Minibinder designs against D,D-heptose 1,7-bisphosphate phosphatase

The target is D,D-heptose 1,7-bisphosphate phosphatase from Bacteroidota.

Target sequence: MNLKSLNISPNWTLFLDRDGVINHRLTGDYVKSWDELRFLDGVLDAIRVFSETFGNIVIVTNQQGIGKGLMAEETLLEIHRKMVKEISEAGGRIDKVYFCPDLKSAGSFYRKPQVGMGIQAKKDYPNIKFKNSIMAGDTESDMKFGKRLKMKTVLINDDFAVARANPALVDFRFNSLIDFANSL

Starting binder sequence: MDKDIKKFLSLAKLTKEILKELFPDDEEEYKKMKKELGKVFMKLVKKKGFKNEKDQKQIEKYLKEMFQ

This is the structural model for those sequences.
Amino acid sequence: MNLKSLNISPNWTLFLDRDGVINHRLTGDYVKSWDELRFLDGVLDAIRVFSETFGNIVIVTNQQGIGKGLMAEETLLEIHRKMVKEISEAGGRIDKVYFCPDLKSAGSFYRKPQVGMGIQAKKDYPNIKFKNSIMAGDTESDMKFGKRLKMKTVLINDDFAVARANPALVDFRFNSLIDFANSL
Amino acid sequence: MDKDIKKFLSLAKLTKEILKELFPDDEEEYKKMKKELGKVFMKLVKKKGFKNEKDQKQIEKYLKEMFQ
Repeated sequence: MNLKSLNISPNWTLFLDRDGVINHRLTGDYVKSWDELRFLDGVLDAIRVFSETFGNIVIVTNQQGIGKGLMAEETLLEIHRKMVKEISEAGGRIDKVYFCPDLKSAGSFYRKPQVGMGIQAKKDYPNIKFKNSIMAGDTESDMKFGKRLKMKTVLINDDFAVARANPALVDFRFNSLIDFANSL
Repeated sequence: MDKDIKKFLSLAKLTKEILKELFPDDEEEYKKMKKELGKVFMKLVKKKGFKNEKDQKQIEKYLKEMFQ
């Protein structure tokens, strides 16, 4: 299936993961301050393109660093405020950032691949239709989250591990978010 | 009813409504997903543990009926 055949329009919603999609992952660690958040190459340009294409753009991110006691929720909110501000100053738009602070072991309904953050986004933005939505992420959890909600799934910057192990989970794959944006 | 209980049941009801919307023409897939969601919500209720044992049992009863 070709991305262009989807006829993406302002009635479509883009769901984005944060770590590994928007910003560089910290190996074995978490982004715990604004100074530690580094945008991946081309991300600001990509989000500007998405803002011209999608009607809603939201971030859905698992942040168990809070549950581990490694940062306060208020710190994460400040990081996200500054991130969204830089995106906006570059001409892009993020409508809302959803996060799950819980440990993986808690089994939270809000932690991807569980669908809670998607349900909350639909509650906040009732015009969202999951069948007219894309989940872009870099992990198997992201792909499962998208498929459970009947979205199209885009795998970013995972050279083949997820797609090879579970090809049915991945509708499209790109090396970077800007490569995805350029394919629209 | 406790504010936490009301929020939890509201989330469960909303999730069920959205699930039905996702499978409008496939009753068997809806039933399968409904059963899976019921297990998830039941596990969360048992793990969280509400203060009042009577409320805990009442929530479990509501979840069983909602996701049967």

Every structure and binding outcome here is a computed prediction, and nothing has been measured.

The first design tries D25E in the starting binder, and binding to the target rises, per the model. The starting binder has no reliable placement on the target, while the variant does. E25 sits in a binder loop and makes no lasting contact with the target, so the contacts do not explain why a slightly longer acidic side chain helps. D25E is kept, making this the best design so far.

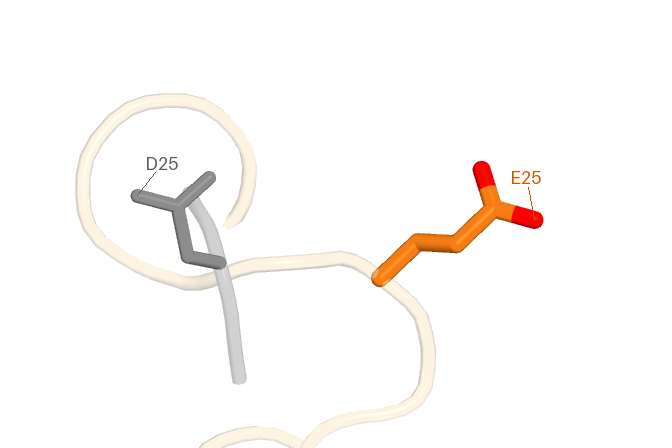
D25E, with the old binder laid onto the new pose and no target residue near enough to draw; close-ups show old side chains in gray, new ones in orange and target residues in blue. Only one of the repeated predictions is pictured each time, with dashes for its possible hydrogen bonds; the description keeps to bonds found in a majority of the models.

If you make L22F in the best design so far, predicted binding goes down sharply. L22, in the binder's first helix, nestles against target residues F130, K131, L149 and K150, where it can meet both hydrophobic side chains and the carbon stems of the lysines. With F22, the model cannot place the binder with confidence. A rigid aromatic ring is probably too bulky for this spot, and L22 stays.

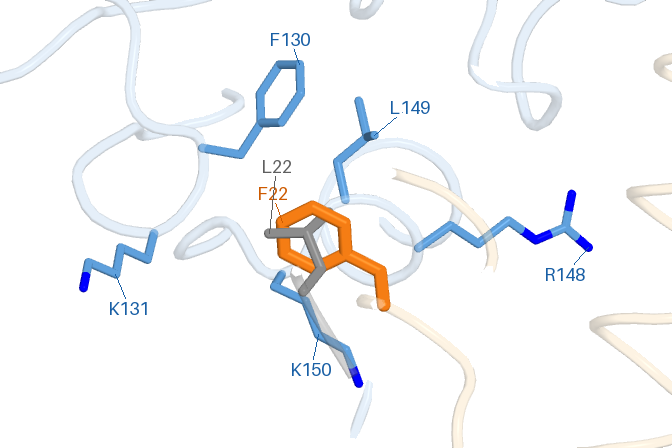
L22F beside target residues F130, K131, R148, L149 and K150.

All told, the I5V variant is predicted to bind about as well as the best design so far. Position 5 lies early in the binder's first helix, and neither isoleucine nor valine holds a contact with the target there. Losing a methyl group away from the interface seems to matter little. The replacement is not carried forward.

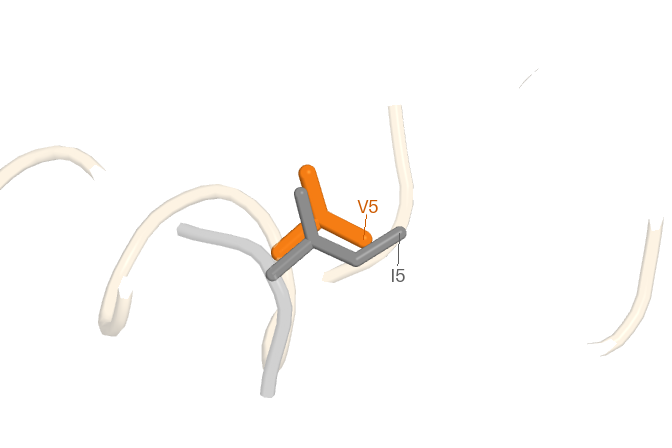
I5V, with no target residue close enough to be drawn.

What is modeled next is K43I, and it appears to leave binding essentially unaffected. K43, in the binder's second helix, has no consistent contact with the target at this stage, and I43 only grazes target A106. So light a touch probably buries too little surface to reward a hydrophobic side chain. The binder keeps K43.

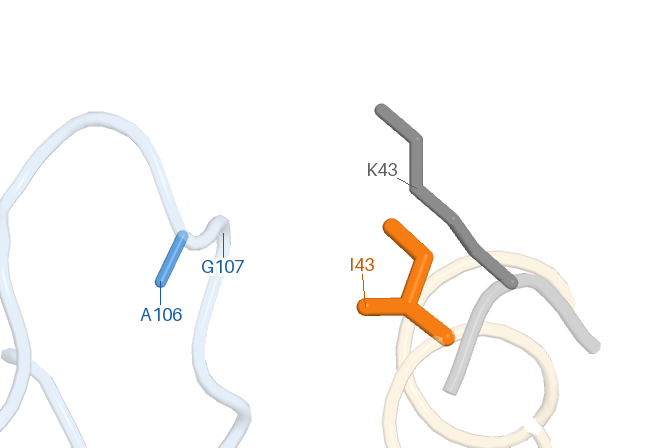
K43I near target residues A106 and G107.

Once L11I is in the sequence, predicted affinity is about the same. L11, in the binder's first helix, rests against target F109, whereas I11 rests against target K123. The two side chains have the same size and differ in branching, and one contact may simply make up for the other. L11 is retained.

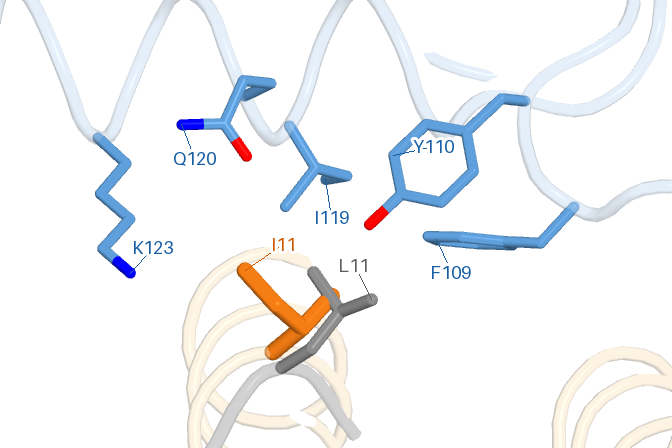
L11I among target residues F109, Y110, I119, Q120 and K123.

Predicted affinity after E21V is greatly reduced. E21, in the binder's first helix, only brushes target K131, yet the valine variant has no dependable placement on the target. That faint contact hardly explains so large a loss. Glutamate may offer a useful negative charge near a lysine-rich surface, and it also favors a helix more than valine does. E21 stays.

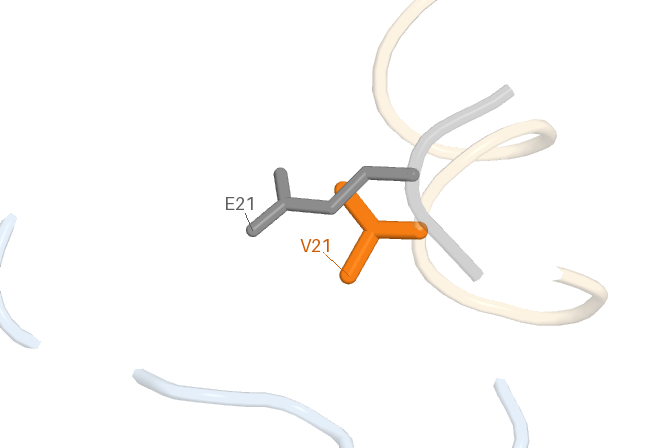
E21V, with the variant laid onto the earlier design's pose and no target residue close enough to be drawn.

The next design tries M33D, and binding drops steeply, per the model. M33, in the binder's second helix, lies against target R148, and with D33 the model no longer settles on a bound arrangement. An acid beside an arginine can look attractive, but aspartate is short and a poor helix former. It probably cannot replace the flexible, nonpolar surface that methionine lays along the arginine. M33 is kept.

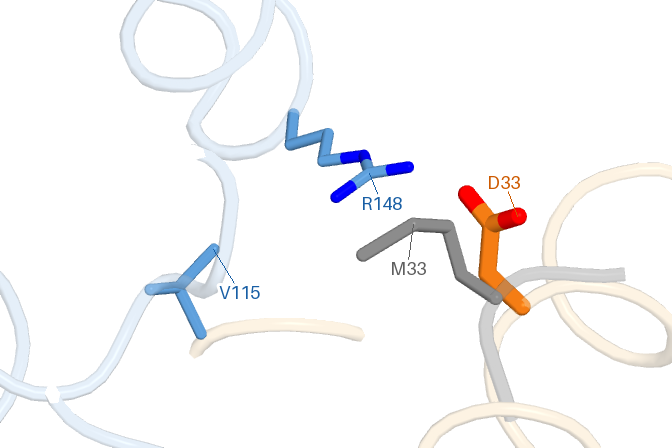
M33D near target residues V115 and R148, with the variant laid onto the earlier design's pose.

If you make F41Y in this binder, predicted binding goes down by a wide margin. F41, in the binder's second helix, presses against target F109, while the tyrosine variant cannot be placed reliably. The only addition is a hydroxyl group, which suggests that this site lacks either the room or a hydrogen-bonding partner for it. The replacement is dropped.

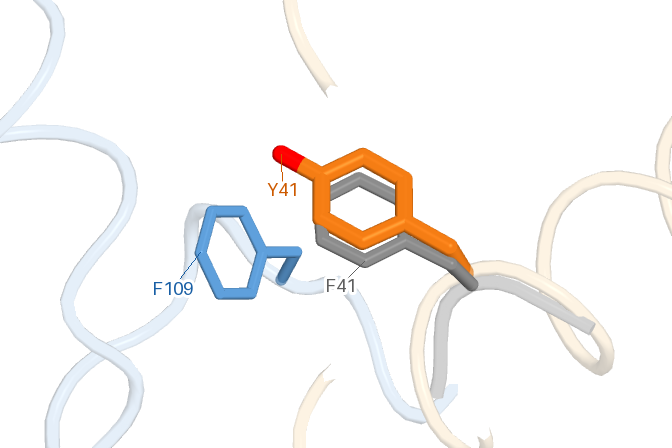
F41Y beside target residue F109.

All told, the F41L variant is predicted to bind the target more strongly. L41 keeps the contact with target F109 that F41 makes, and binder V40 gains one with target Q114. A smaller side chain that is still hydrophobic may let the second helix settle closer to the target. This fits the tyrosine result and suggests that F109 needs no aromatic partner here. The best design so far now carries D25E and F41L.

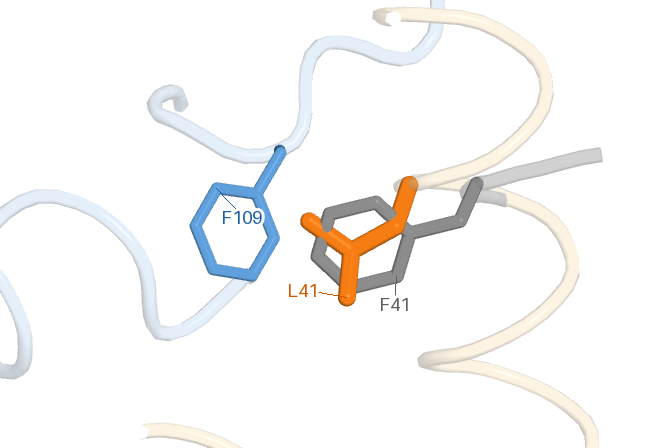
F41L beside target residue F109.

The next case modeled is L44A, and it appears to impair binding severely. L44, in the binder's second helix, sits against the target's aromatic loop residues F109 and Y110, whereas A44 holds no lasting contact. Alanine suits a helix well, so the likely cause is the lost hydrophobic contact: a methyl group cannot reach the rings. L44 stays.

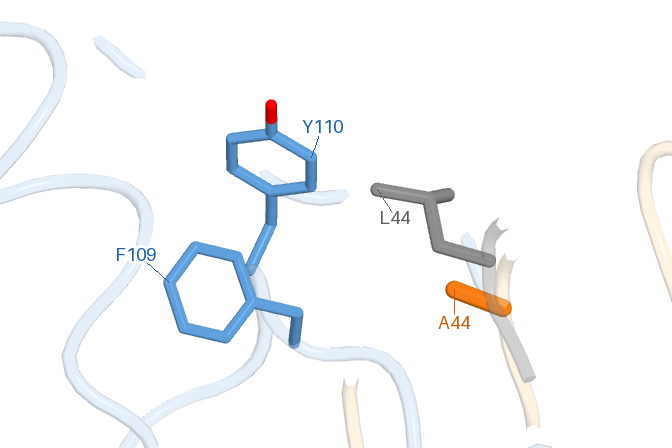
L44A beside target residues F109 and Y110.

Once L22F is in the sequence, this time alongside D25E and F41L, predicted affinity is much lower. L22 still lies against target F130, K131, L149 and K150, and the F22 variant again leaves the binder's placement uncertain. The leucine at position 41 evidently does not make the larger ring acceptable at this other end of the interface. L22 is retained.

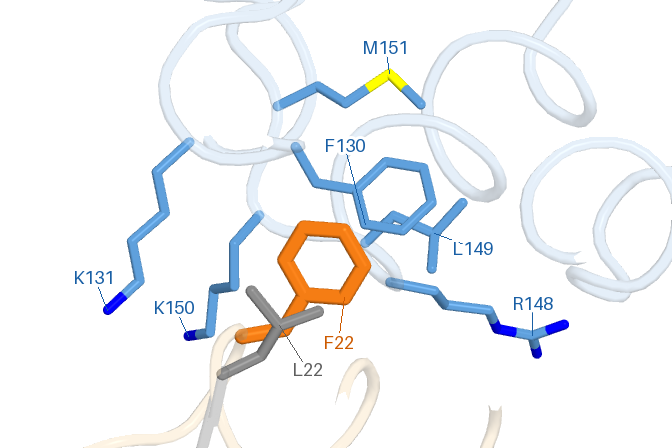
L22F near target residues F130, K131, R148, L149, K150 and M151, with the variant laid onto the earlier design's pose.

Predicted affinity after L37T and V40A together is improved. Both positions are in the binder's second helix. L37 only skims target F109, Q114 and V115, while T37 makes a firmer contact with F109. A40 keeps the contacts that V40 has with target F109 and Q114. Smaller side chains may let the helix fit more snugly against this target loop, but neither replacement is tested alone, so the credit belongs to the pair. Both join D25E and F41L in the best design so far.

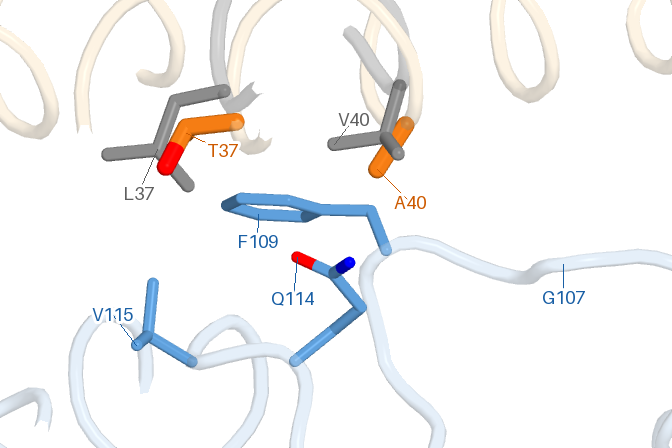
L37T and V40A among target residues G107, F109, Q114 and V115.

The next design tries F23E, and binding drops, per the model. F23, in the loop after the binder's first helix, leans on target K150, but E23 forms no steady contact despite having the opposite charge to lysine. Binder L22 also loses target K131, and binder M33 loses target R148. Binder E36 gains a hydrogen bond involving backbone with target Q114, which apparently does not compensate. The ring seems to help seat its neighbors, and F23 is kept.

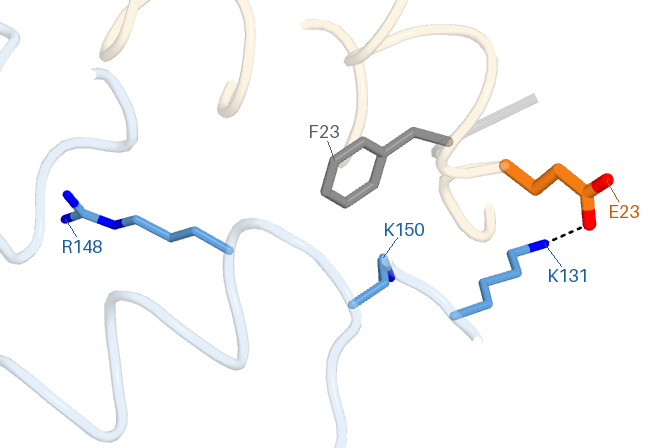
F23E near target residues K131, R148 and K150.

If you make T37M in this binder, predicted binding goes down. T37 contacts target F109, while the longer M37 lies against target V115 instead, and binder L11 picks up target I119. These new contacts do not appear to repay the change. Since leucine at this position also engages F109 only weakly, a compact side chain seems the better match. T37 stays.

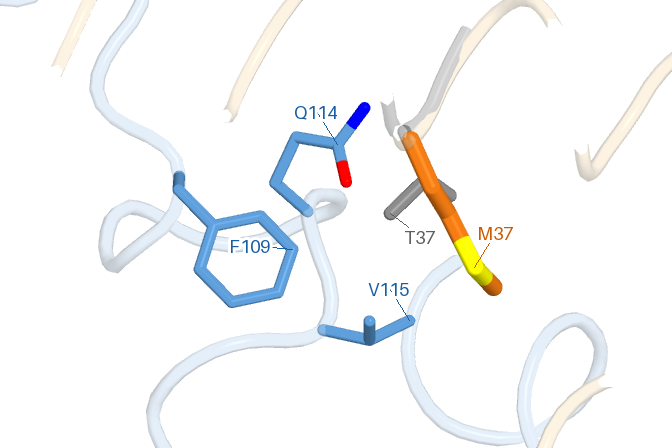
T37M among target residues F109, Q114 and V115.

All told, the Y62F variant is predicted to bind much like the best design so far. Position 62 is in the binder's third helix, and neither ring makes a persistent contact with the target. A hydroxyl group seems to matter little here, unlike at position 41 in the interface. The replacement is not carried forward.

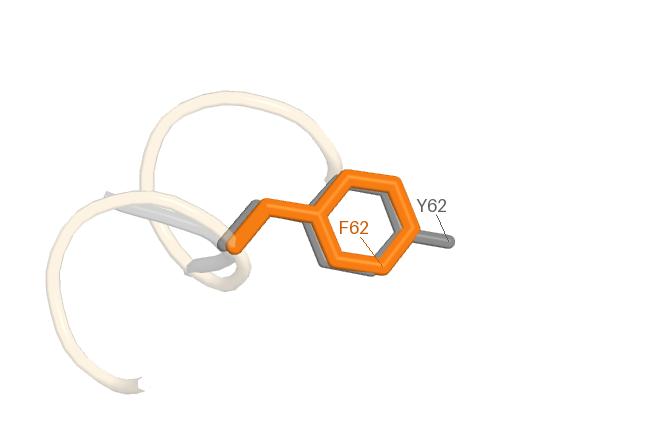
Y62F, with no target residue close enough to be drawn.

What is modeled next is E21F with L22Q, and the pair appears to impair binding greatly. In the binder's first helix, E21 lightly touches target K131, and L22 fits against target F130, K131, L149 and K150. With both replaced, the model finds no trustworthy placement. Glutamine puts a polar amide where leucine supplies hydrophobic contact, and phenylalanine removes a negative charge near the target's lysines. Either could be responsible, as other replacements at each position fare badly alone. Neither is kept.

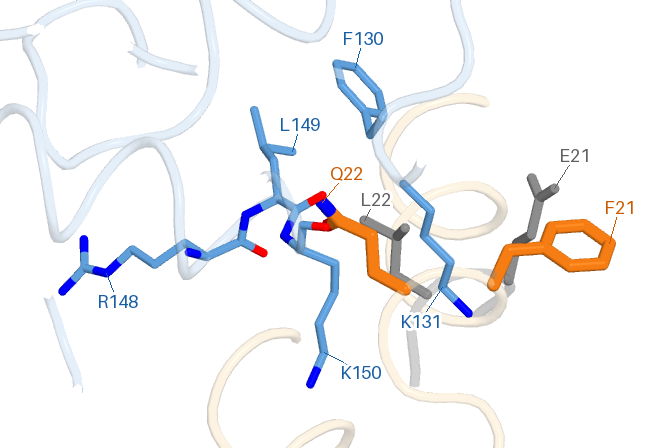
E21F and L22Q near target residues F130, K131, R148, L149 and K150, with the variant laid onto the earlier design's pose.

Once L22F is in the sequence, now in the binder that also carries L37T and V40A, predicted affinity is much lower. Here the variant does have a defined placement. F22 keeps leucine's contacts with target F130, L149 and K150 but loses K131. Binder I18 also loses target K122, while binder L11 gains target I119. The ring probably shifts the first helix out of its preferred seat, in keeping with the poor fit inferred earlier. L22 stays.

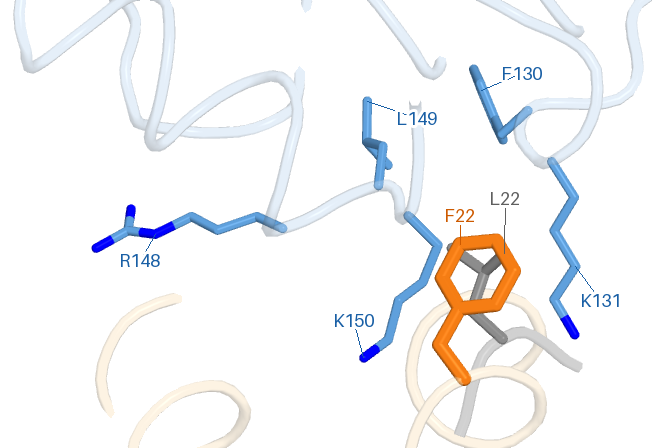
L22F beside target residues F130, K131, R148, L149 and K150.

The best design overall carries D25E, L37T, V40A and F41L. It is predicted to bind far better than the starting binder, and its interface is modeled with confidence.

Final binder sequence: MDKDIKKFLSLAKLTKEILKELFPEDEEEYKKMKKETGKALMKLVKKKGFKNEKDQKQIEKYLKEMFQ

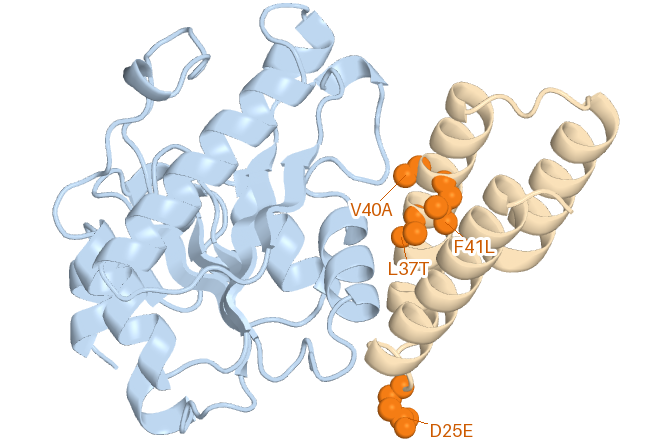
The whole final complex, with the target in pale blue, the binder in pale orange and the side chains that differ from the start as orange spheres.

The predictions favor a binder that surrounds target F109 with modestly sized, mostly nonpolar side chains. Binder L11, T15, T37, A40, L41 and L44 all meet this ring. Leucine is preferred to phenylalanine or tyrosine at 41, and the compact pair T37 and A40 is preferred to leucine and valine. Position 44 needs enough hydrophobic bulk to reach target F109 and Y110. Along the first helix, binder L14, T15 and I18 cover target I119, although those positions are not varied here.

The predictions also favor nonpolar contact with the patch formed by target F130, K131, R148, L149 and K150, supplied by leucine at binder position 22, phenylalanine at 23 and methionine at 33. Salt bridges join binder E29 to target K150 and binder K47 to target D102, though their value is untested. Glutamate is favored at binder positions 21 and 25 for reasons the contacts leave unclear, while the conservative replacements at 5, 11 and 62, and isoleucine at 43, make little difference.

The changes to avoid, according to the predictions, are phenylalanine at binder position 22, valine at 21, methionine at 37, tyrosine at 41, alanine at 44, and E21F combined with L22Q. Acids at 23 or 33 are also disfavored: although the target is rich in lysine and arginine there, it appears to want nonpolar surface against those side chains more than an opposite charge.